# Editing a nanobody against a cellobiose-specific IIA component

The starting design was a 115-residue nanobody modelled against helices of the cellobiose-specific IIA component of a Bacillota phosphotransferase system. Computed structures and interface predictions, not measured affinities, lie behind every pose and outcome here.

Target: MEGIELICFKMISHCGSAKSSFIESLEESRNGHFDKAQHLIRSGNDELTRGHKYHAELLTQEANNNLDAISLLLIHAEDQLMNTETVKIMAEEFLENYKMKSCSEVETV

Starting nanobody: QVQLVESGGALVQPGGSLRLSCAASGFTVSKELMRWYRQAPGKEREWVAGMLGILDVISYEDSVKGRFTISRDDARNTVYLQMNSLKPEDTAVYYCNVNLLIDYWGQGTQVTVSS

Structure prediction before any mutation:
């Protein structure tokens, strides 16, 4: 039963932390630290799950007609969630890509 | 280069007050998501307060609402945490955080609330 402003702030905050972990995993993947990169992806997923929990509260408020007007804060919360999902997909794909490149380089010689 | 430097941590009596400072460089505090976290011995780091500068939104963890105030001084590029009515359970290392593309952390400043 938190206010809309707090729900949006929590979404933004958790999504920011998730995105940080996903971006750090990209660096670790590029450097061949695949176990660390996977740990960072799991950590980012945990934070993103918390962001989605608040997003579910926001959707409940909309269904109950408690979102009378669209605000910049609401728009920002939604765009941060989507942005973080995109970064997650890239982190997962690049981890797999760098793992495959590491194997292939050994075989080529 | 992004840097955060916390200061102002001290030993205080219960009921006392402290003001923590987080001097920032490499970015503009008024435009970013600035957060205070704390970590007590044997506990996980926990969020305390946050300020989303571009929208002027401020939020607090429930246990500090009404006692703690986050603020900033744009001329000094510094974020503050005013802590009033301090309790022993507020004892922790306090960290300043900025969320840019990734999280940046300061070194932390120790706050101890004890008789």
């Amino acid at each position: 039963m938190e206010g809309i402003e707090l729900i949006c702030f929590k979404m933004i905050s958790h999504c920011g932390s998730a995105k940080s972990s996903f971006i750090e995993s990209l660096e670790e993947s590029r450097n061949g630290h695949f176990d660390k990169a996977q740990h960072l992806i799991r950590s980012g997923n945990d934070e993103l799950t918390r962001g989605h929990k608040y997003h579910a509260e926001l959707l409940t408020q909309e269904a109950n007609n408690n979102l009378d007007a669209i605000s910049l804060l609401l728009i920002h919360a939604e765009d941060q969630l989507m942005n973080t999902e995109t970064v997650k997909i890239m982190a997962e794909e690049f981890l797999e890509n760098y793992k495959m490149k590491s194997c292939s380089e050994v075989e080529t010689v | 280069q992004v840097q955060l430097v916390e200061s102002g941590g001290a030993l205080v009596q219960p009921g006392g007050s402290l003001r923590l400072s987080c001097a920032a460089s490499g970015f503009t505090v008024s435009k970013e998501l600035m957060r205070w976290y704390r970590q007590a011995p044997g506990k996980e780091r926990e969020w305390v307060a946050g300020m989303l500068g571009i929208l002027d939104v401020i939020s607090y963890e429930d246990s500090v609402k009404g006692r703690f105030t986050i603020s900033r001084d744009d001329a000094r590029n510094t974020v503050y945490l005013q802590m009033n009515s301090l309790k022993p359970e507020d004892t922790a290392v306090y960290y300043c955080n900025v969320n840019l593309l990734i999280d940046y952390w300061g070194q932390g400043t120790q706050v101890t609330v004890s008789s």

Numbering runs sequentially along each chain, with no antibody scheme. The nanobody's L33 (CDR1), W47 (framework), L52 and S59 (CDR2) gathered around the target's F9. Also in CDR2, L55 and V57 reached the target's L73. The nanobody's R35 hydrogen-bonded to target S13 and S17, while CDR3 lay along target G16, S20 and I23.

Each mutant was made from, and compared with, the best design so far, called the reference.

## G50→S

The nanobody's G50, in CDR2, only grazed the target's F9. With serine there, predicted binding was much weaker, and no reliable pose emerged. Glycine may leave room for the F9 ring that even a small side chain would crowd.

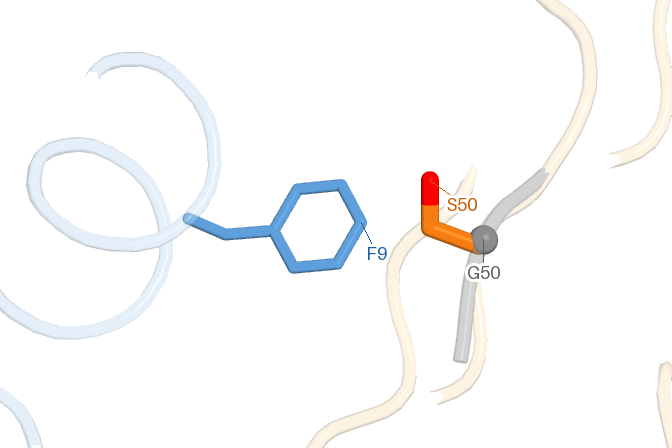
G50→S overlaid on the reference pose near target F9, with the old side chain in gray, the new one in orange and target residues in blue. Only one of the repeated predictions is pictured each time, with dashes for its possible hydrogen bonds; the text follows the consensus of the predictions, so the two can differ.

## L52→Y/L101→F

The nanobody's L52 rested on target F9, while L101 in CDR3 brushed target K19, S20 and I23. Making both aromatic was predicted to diminish binding sharply. The mutant could not be placed with confidence. Either ring might have been too bulky, but the pair does not reveal which.

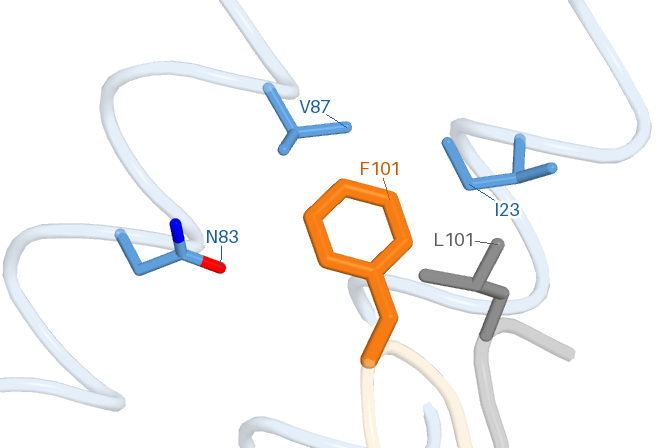
L101→F with target I23, N83 and V87.

## V57→Y

V57 in CDR2 touched the target's E5 and L73. Tyrosine was predicted to boost binding greatly, and this mutant became the reference. Y57 kept those contacts and reached F9 too, while the nanobody's L101 settled against target I23. Wider coverage of the hydrophobic patch may have helped in this background.

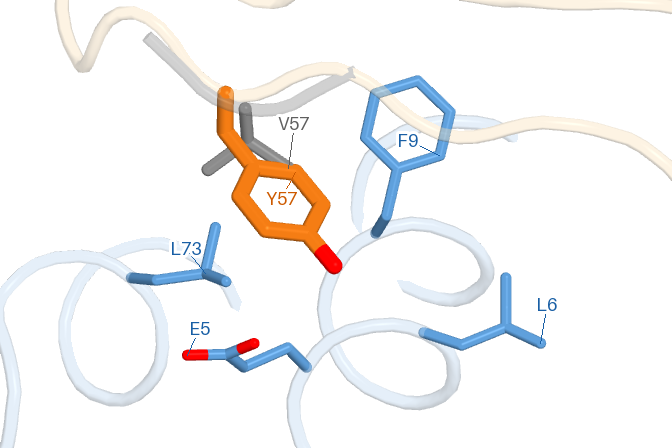
V57→Y with target E5, L6, F9 and L73.

## Y57→P/N99→Q

The nanobody's Y57 lay against target E5, F9 and L73, and N99 in CDR3 hydrogen-bonded to the backbone of target G16. Predicted binding was far weaker after the two edits, with no trustworthy pose. Proline could distort CDR2 and glutamine could overshoot the hydrogen bond, but neither was tested alone.

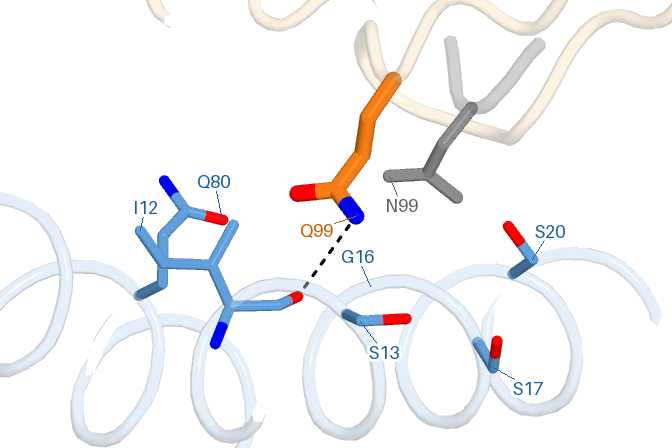
N99→Q with target I12, S13, G16, S17, S20 and Q80.

## L52→M

In this reference, the nanobody's L52 leaned on target H76. Methionine was predicted to diminish binding considerably. M52 reached F9, I12 and L73 as well as H76, but other nanobody residues lost partners: W47 left F9, L55 left H76 and I102 left E24. The longer side chain may have won its contacts by unsettling the rest of the interface.

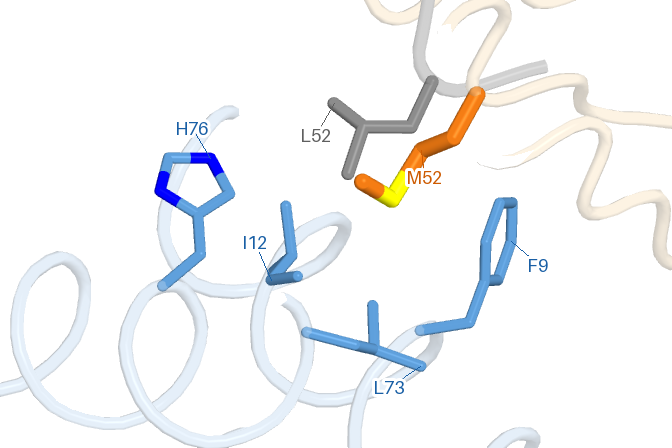
L52→M with target F9, I12, L73 and H76.

## L33→W

L33 in CDR1 sat against the target's F9. Tryptophan made predicted binding much weaker and left the pose uncertain. Its large indole probably did not fit among the side chains already surrounding F9.

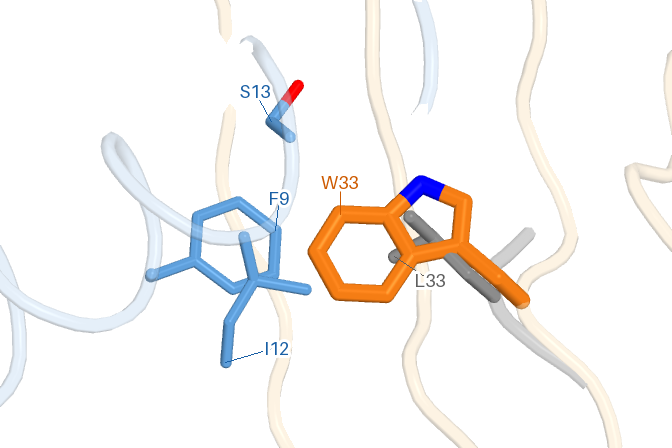
L33→W with target F9, I12 and S13.

## D103→E

D103 in CDR3 touched the target's S20 and hydrogen-bonded to it through its own backbone. Lengthening it to glutamate was predicted to diminish binding severely. No dependable pose remained to explain why, though the result suggests that keeping the charge was not enough.

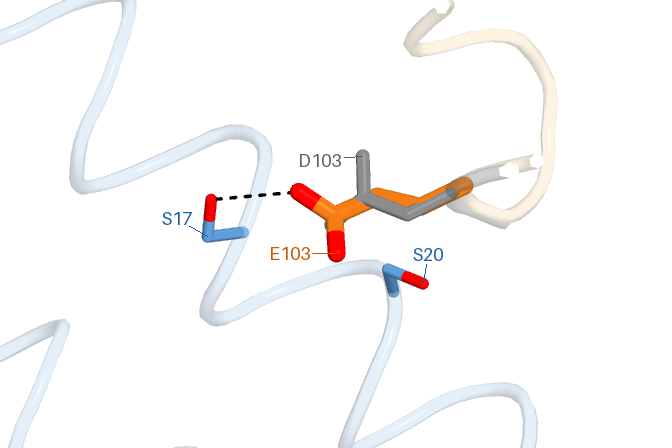
D103→E with target S17 and S20.

## G50→V

Valine replaced the nanobody's G50, which had only a faint contact with target F9. Predicted binding was far weaker, and the model found no convincing placement. Valine suits an aromatic neighbour better than serine does, so the shared result points to a lack of space, or a backbone that needs glycine.

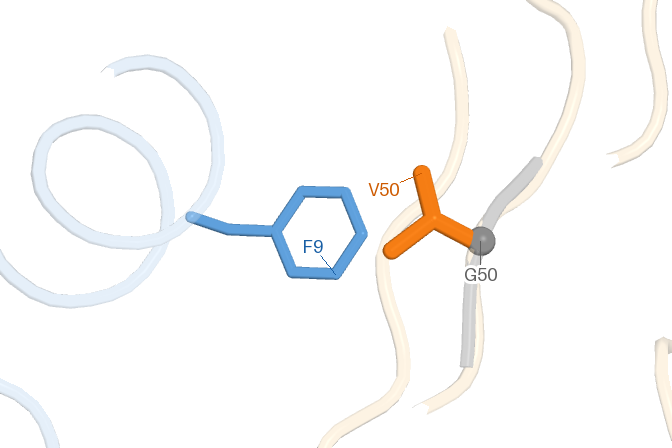
G50→V overlaid on the reference pose beside target F9.

## L55→F

L55 in CDR2 lay across the target's L72, L73 and H76. With phenylalanine, predicted binding was stronger, and the edit was carried forward alongside Y57. F55 touched the same residues. Its broad ring probably covered the leucines and histidine more fully.

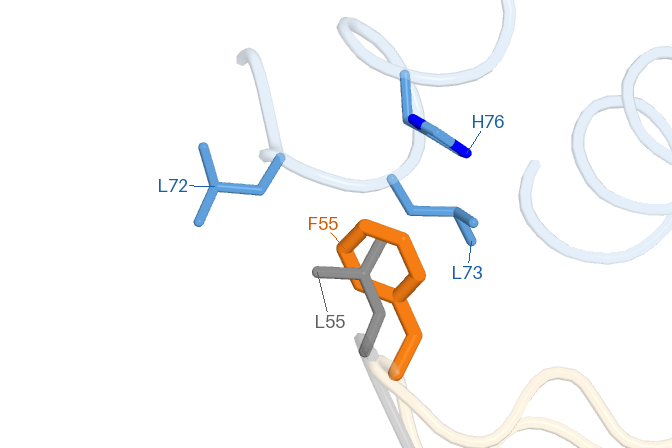
L55→F with target L72, L73 and H76.

## F55→G

This edit removed the nanobody ring that covered target L72, L73 and H76. It was predicted to diminish binding greatly. G55 made no lasting contact, and the nanobody's L52 lost its contact with target I12. The ring seems to have both buried hydrophobic surface and steadied CDR2.

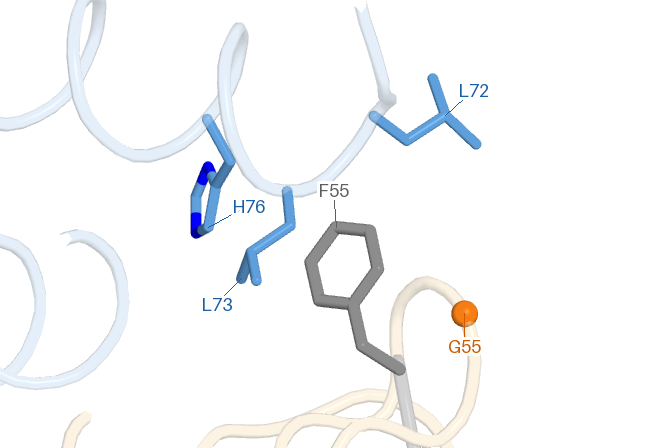
F55→G with target L72, L73 and H76.

## L33→D

The nanobody's L33 now touched target F9 and S13. Aspartate left predicted binding much weaker. D33 merely skimmed target I12 and H76, and the nanobody's R35 lost its hydrogen bond to S17. New contacts, from nanobody R35 and Y37 to target S13 and from K65 to target E2, did not compensate. Together with the tryptophan result, this suggests that the site wants a nonpolar side chain of moderate size.

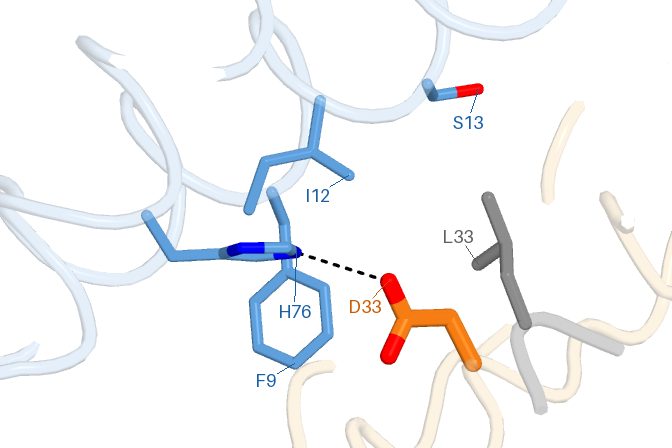
L33→D with target F9, I12, S13 and H76.

## G50→R

Here the nanobody's G50, at the edge of target F9, became arginine. The edit was predicted to diminish binding heavily, and no pose could be trusted. Polar, hydrophobic and charged replacements had now fared alike, consistent with a position that cannot accommodate a side chain.

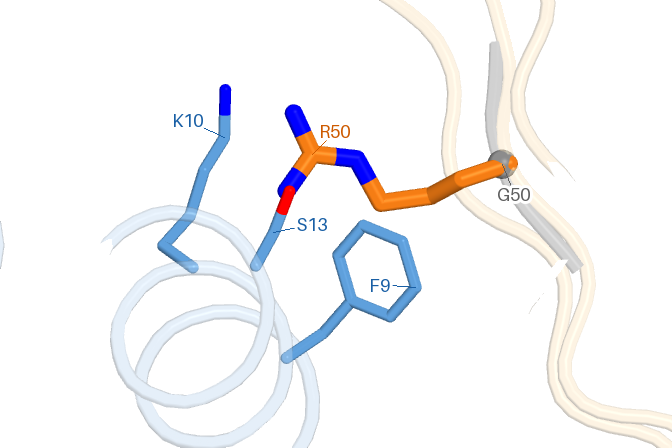
G50→R overlaid on the reference pose with target F9, K10 and S13.

## Y57→V/L101→M

In this reference, the nanobody's Y57 touched target E5, L6 and F9 and hydrogen-bonded to the L6 backbone, while L101 met target I23. Together the edits were predicted to boost binding, giving a new reference with F55, V57 and M101.

The restored V57 contacted F9 and L73, and M101 stayed on I23. Methionine might fit I23 better, or F55 might have made tyrosine unnecessary. Neither edit can take the credit alone, but tyrosine's earlier benefit did not make it indispensable.

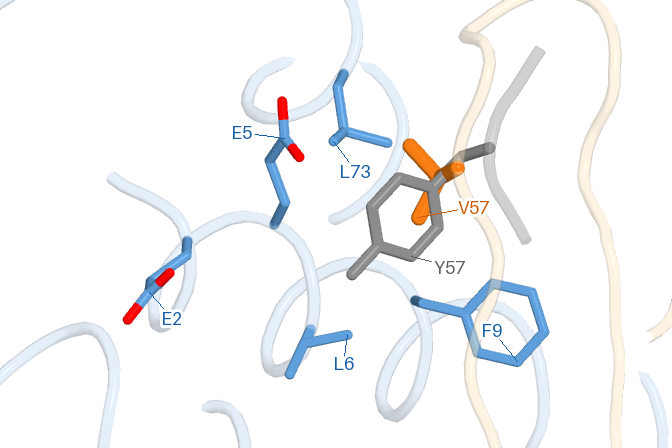
Y57→V with target E2, E5, L6, F9 and L73.

## I102→R

I102 in CDR3 rested against the target's S20 and I23. With arginine, predicted binding was essentially unchanged, so the reference stood. R102 kept S20 and formed a salt bridge with target E27 but gave up I23, while the nanobody's V57 picked up target E5. The salt bridge may simply have offset the lost hydrophobic contact.

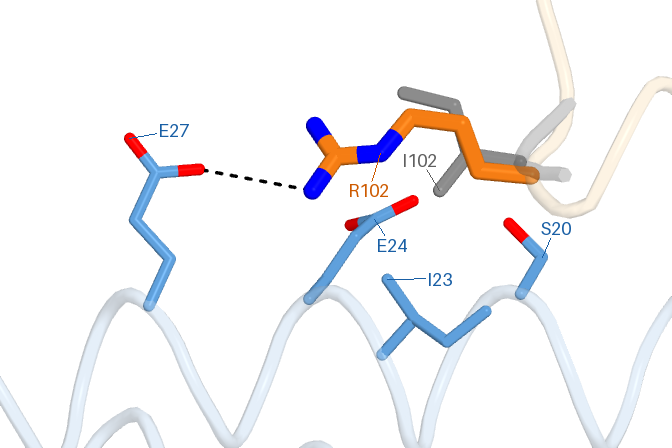
I102→R with target S20, I23, E24 and E27.

## M51→I/F55→V

In CDR2, M51 scarcely reached target F9, whereas F55 covered target L72, L73 and H76. The pair of edits made predicted binding far weaker. I51 stayed marginal, and V55 only brushed L73. The nanobody's L52 lost target I12, although V57 gained E5. The resemblance to F55→G suggests that valine was too short, but a contribution from I51 cannot be excluded.

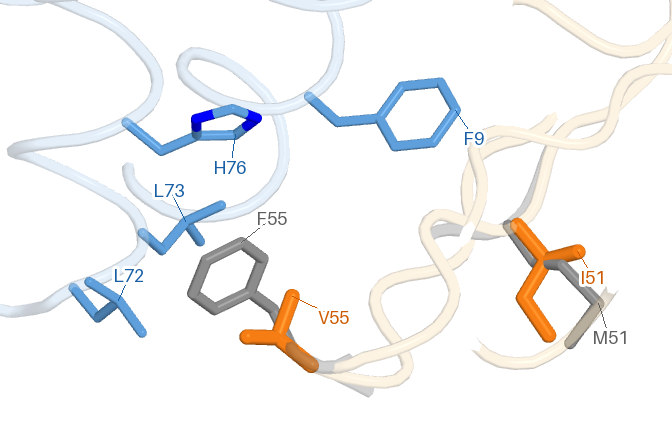
M51→I/F55→V with target F9, L72, L73 and H76.

## D103→G

The nanobody's D103 still lay against target S20 and made its backbone hydrogen bond there. Glycine was predicted to diminish binding substantially. That bond survived, but the nanobody's N99 lost its bond to target G16, I102 left S20 and W47 left K10. Aspartate may help hold CDR3 in shape, which a flexible glycine would do poorly.

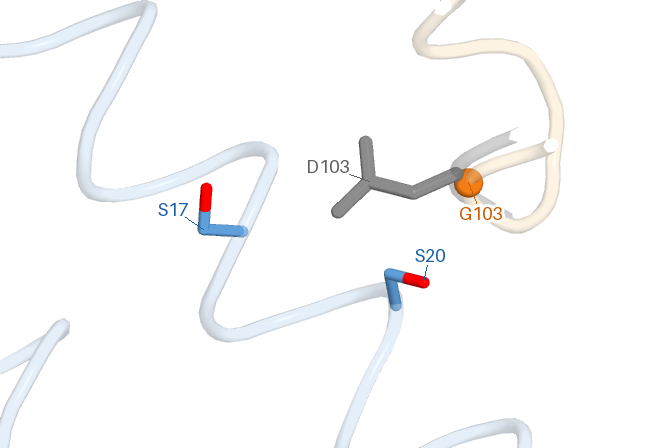
D103→G with target S17 and S20.

## N99→E

The nanobody's N99 nestled against target G16 and hydrogen-bonded to its backbone. Predicted binding was weaker with glutamate. E99 still touched G16, but the bond was gone. Asparagine's amide can donate to a backbone carbonyl, whereas a charged carboxylate cannot, and the extra length may also have fitted poorly.

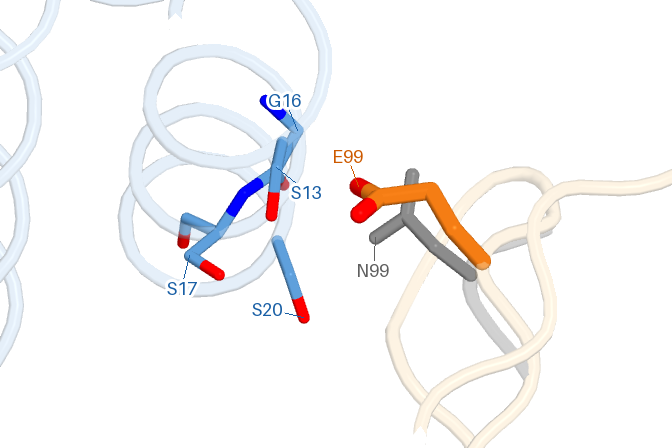
N99→E with target S13, G16, S17 and S20.

## D103→T

Threonine took the place of the nanobody's D103, next to target S20. This was predicted to diminish binding. T103 kept the backbone hydrogen bond but made less contact with S20. The nanobody's V57 gained target E5, while N99 again lost its bond to G16. Taken with glutamate and glycine, this suggests that aspartate's particular length and chemistry help position the loop.

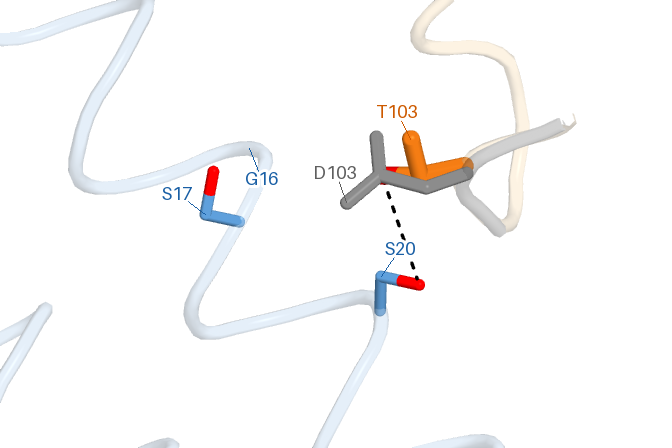
D103→T with target G16, S17 and S20.

## L33→W/V57→R

The nanobody's L33 touched target F9 and S13, and V57 touched F9 and L73. With both replaced, predicted binding was much weaker and the pose was unresolved. Tryptophan alone had done the same in an earlier reference, so this mutant says little about arginine at 57.

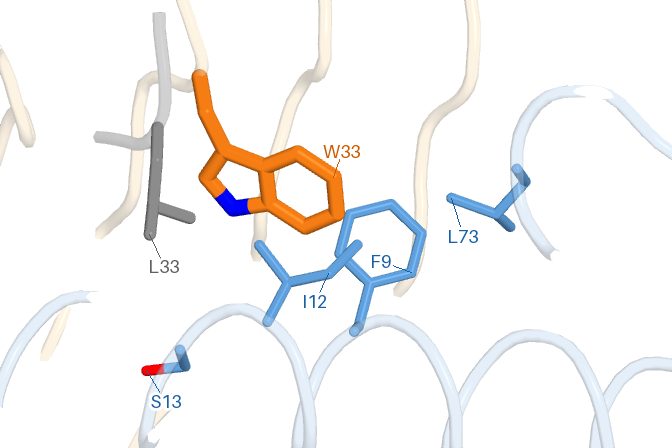
L33→W with target F9, I12, S13 and L73.

## The final design

The best design overall came from the Y57→V/L101→M mutant. Because position 57 had returned to valine, it differed from the start only by L55→F/L101→M. Its predicted binding was much stronger than the starting design's, and its interface was modelled with confidence.

Final nanobody: QVQLVESGGALVQPGGSLRLSCAASGFTVSKELMRWYRQAPGKEREWVAGMLGIFDVISYEDSVKGRFTISRDDARNTVYLQMNSLKPEDTAVYYCNVNLMIDYWGQGTQVTVSS

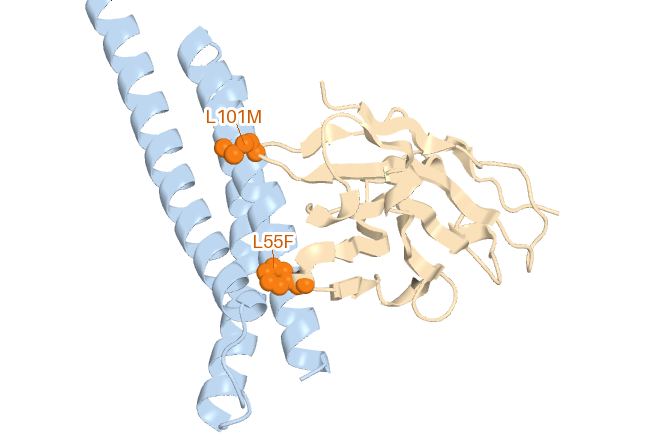
The final complex, with the target in pale blue, the nanobody in pale orange and the side chains that differ from the start as orange spheres.

## What this target wants

The predictions favor a close, mostly hydrophobic fit around the target's F9, made by the nanobody's L33, W47, L52, V57 and S59, with glycine at 50. They favor leucine at 33 and 52, and a broad hydrophobic ring at 55 over target L72, L73 and H76. Both valine and tyrosine served at 57, depending on the background.

Farther along the helix that carries F9, the favored design kept hydrogen bonds from nanobody R35 to target S13 and S17, from N99 to the G16 backbone, and from the D103 backbone to S20. R35, W47 and S59 were never edited, so their importance rests on contacts alone. The nanobody's M101 and I102 gave target I23 hydrophobic cover, though arginine at 102 did about as well.

The predictions argue against any side chain at 50, bulk or negative charge at 33, methionine at 52, small residues at 55, glutamate at 99 and replacing aspartate at 103. Added contacts deserve caution when they come at the cost of existing ones.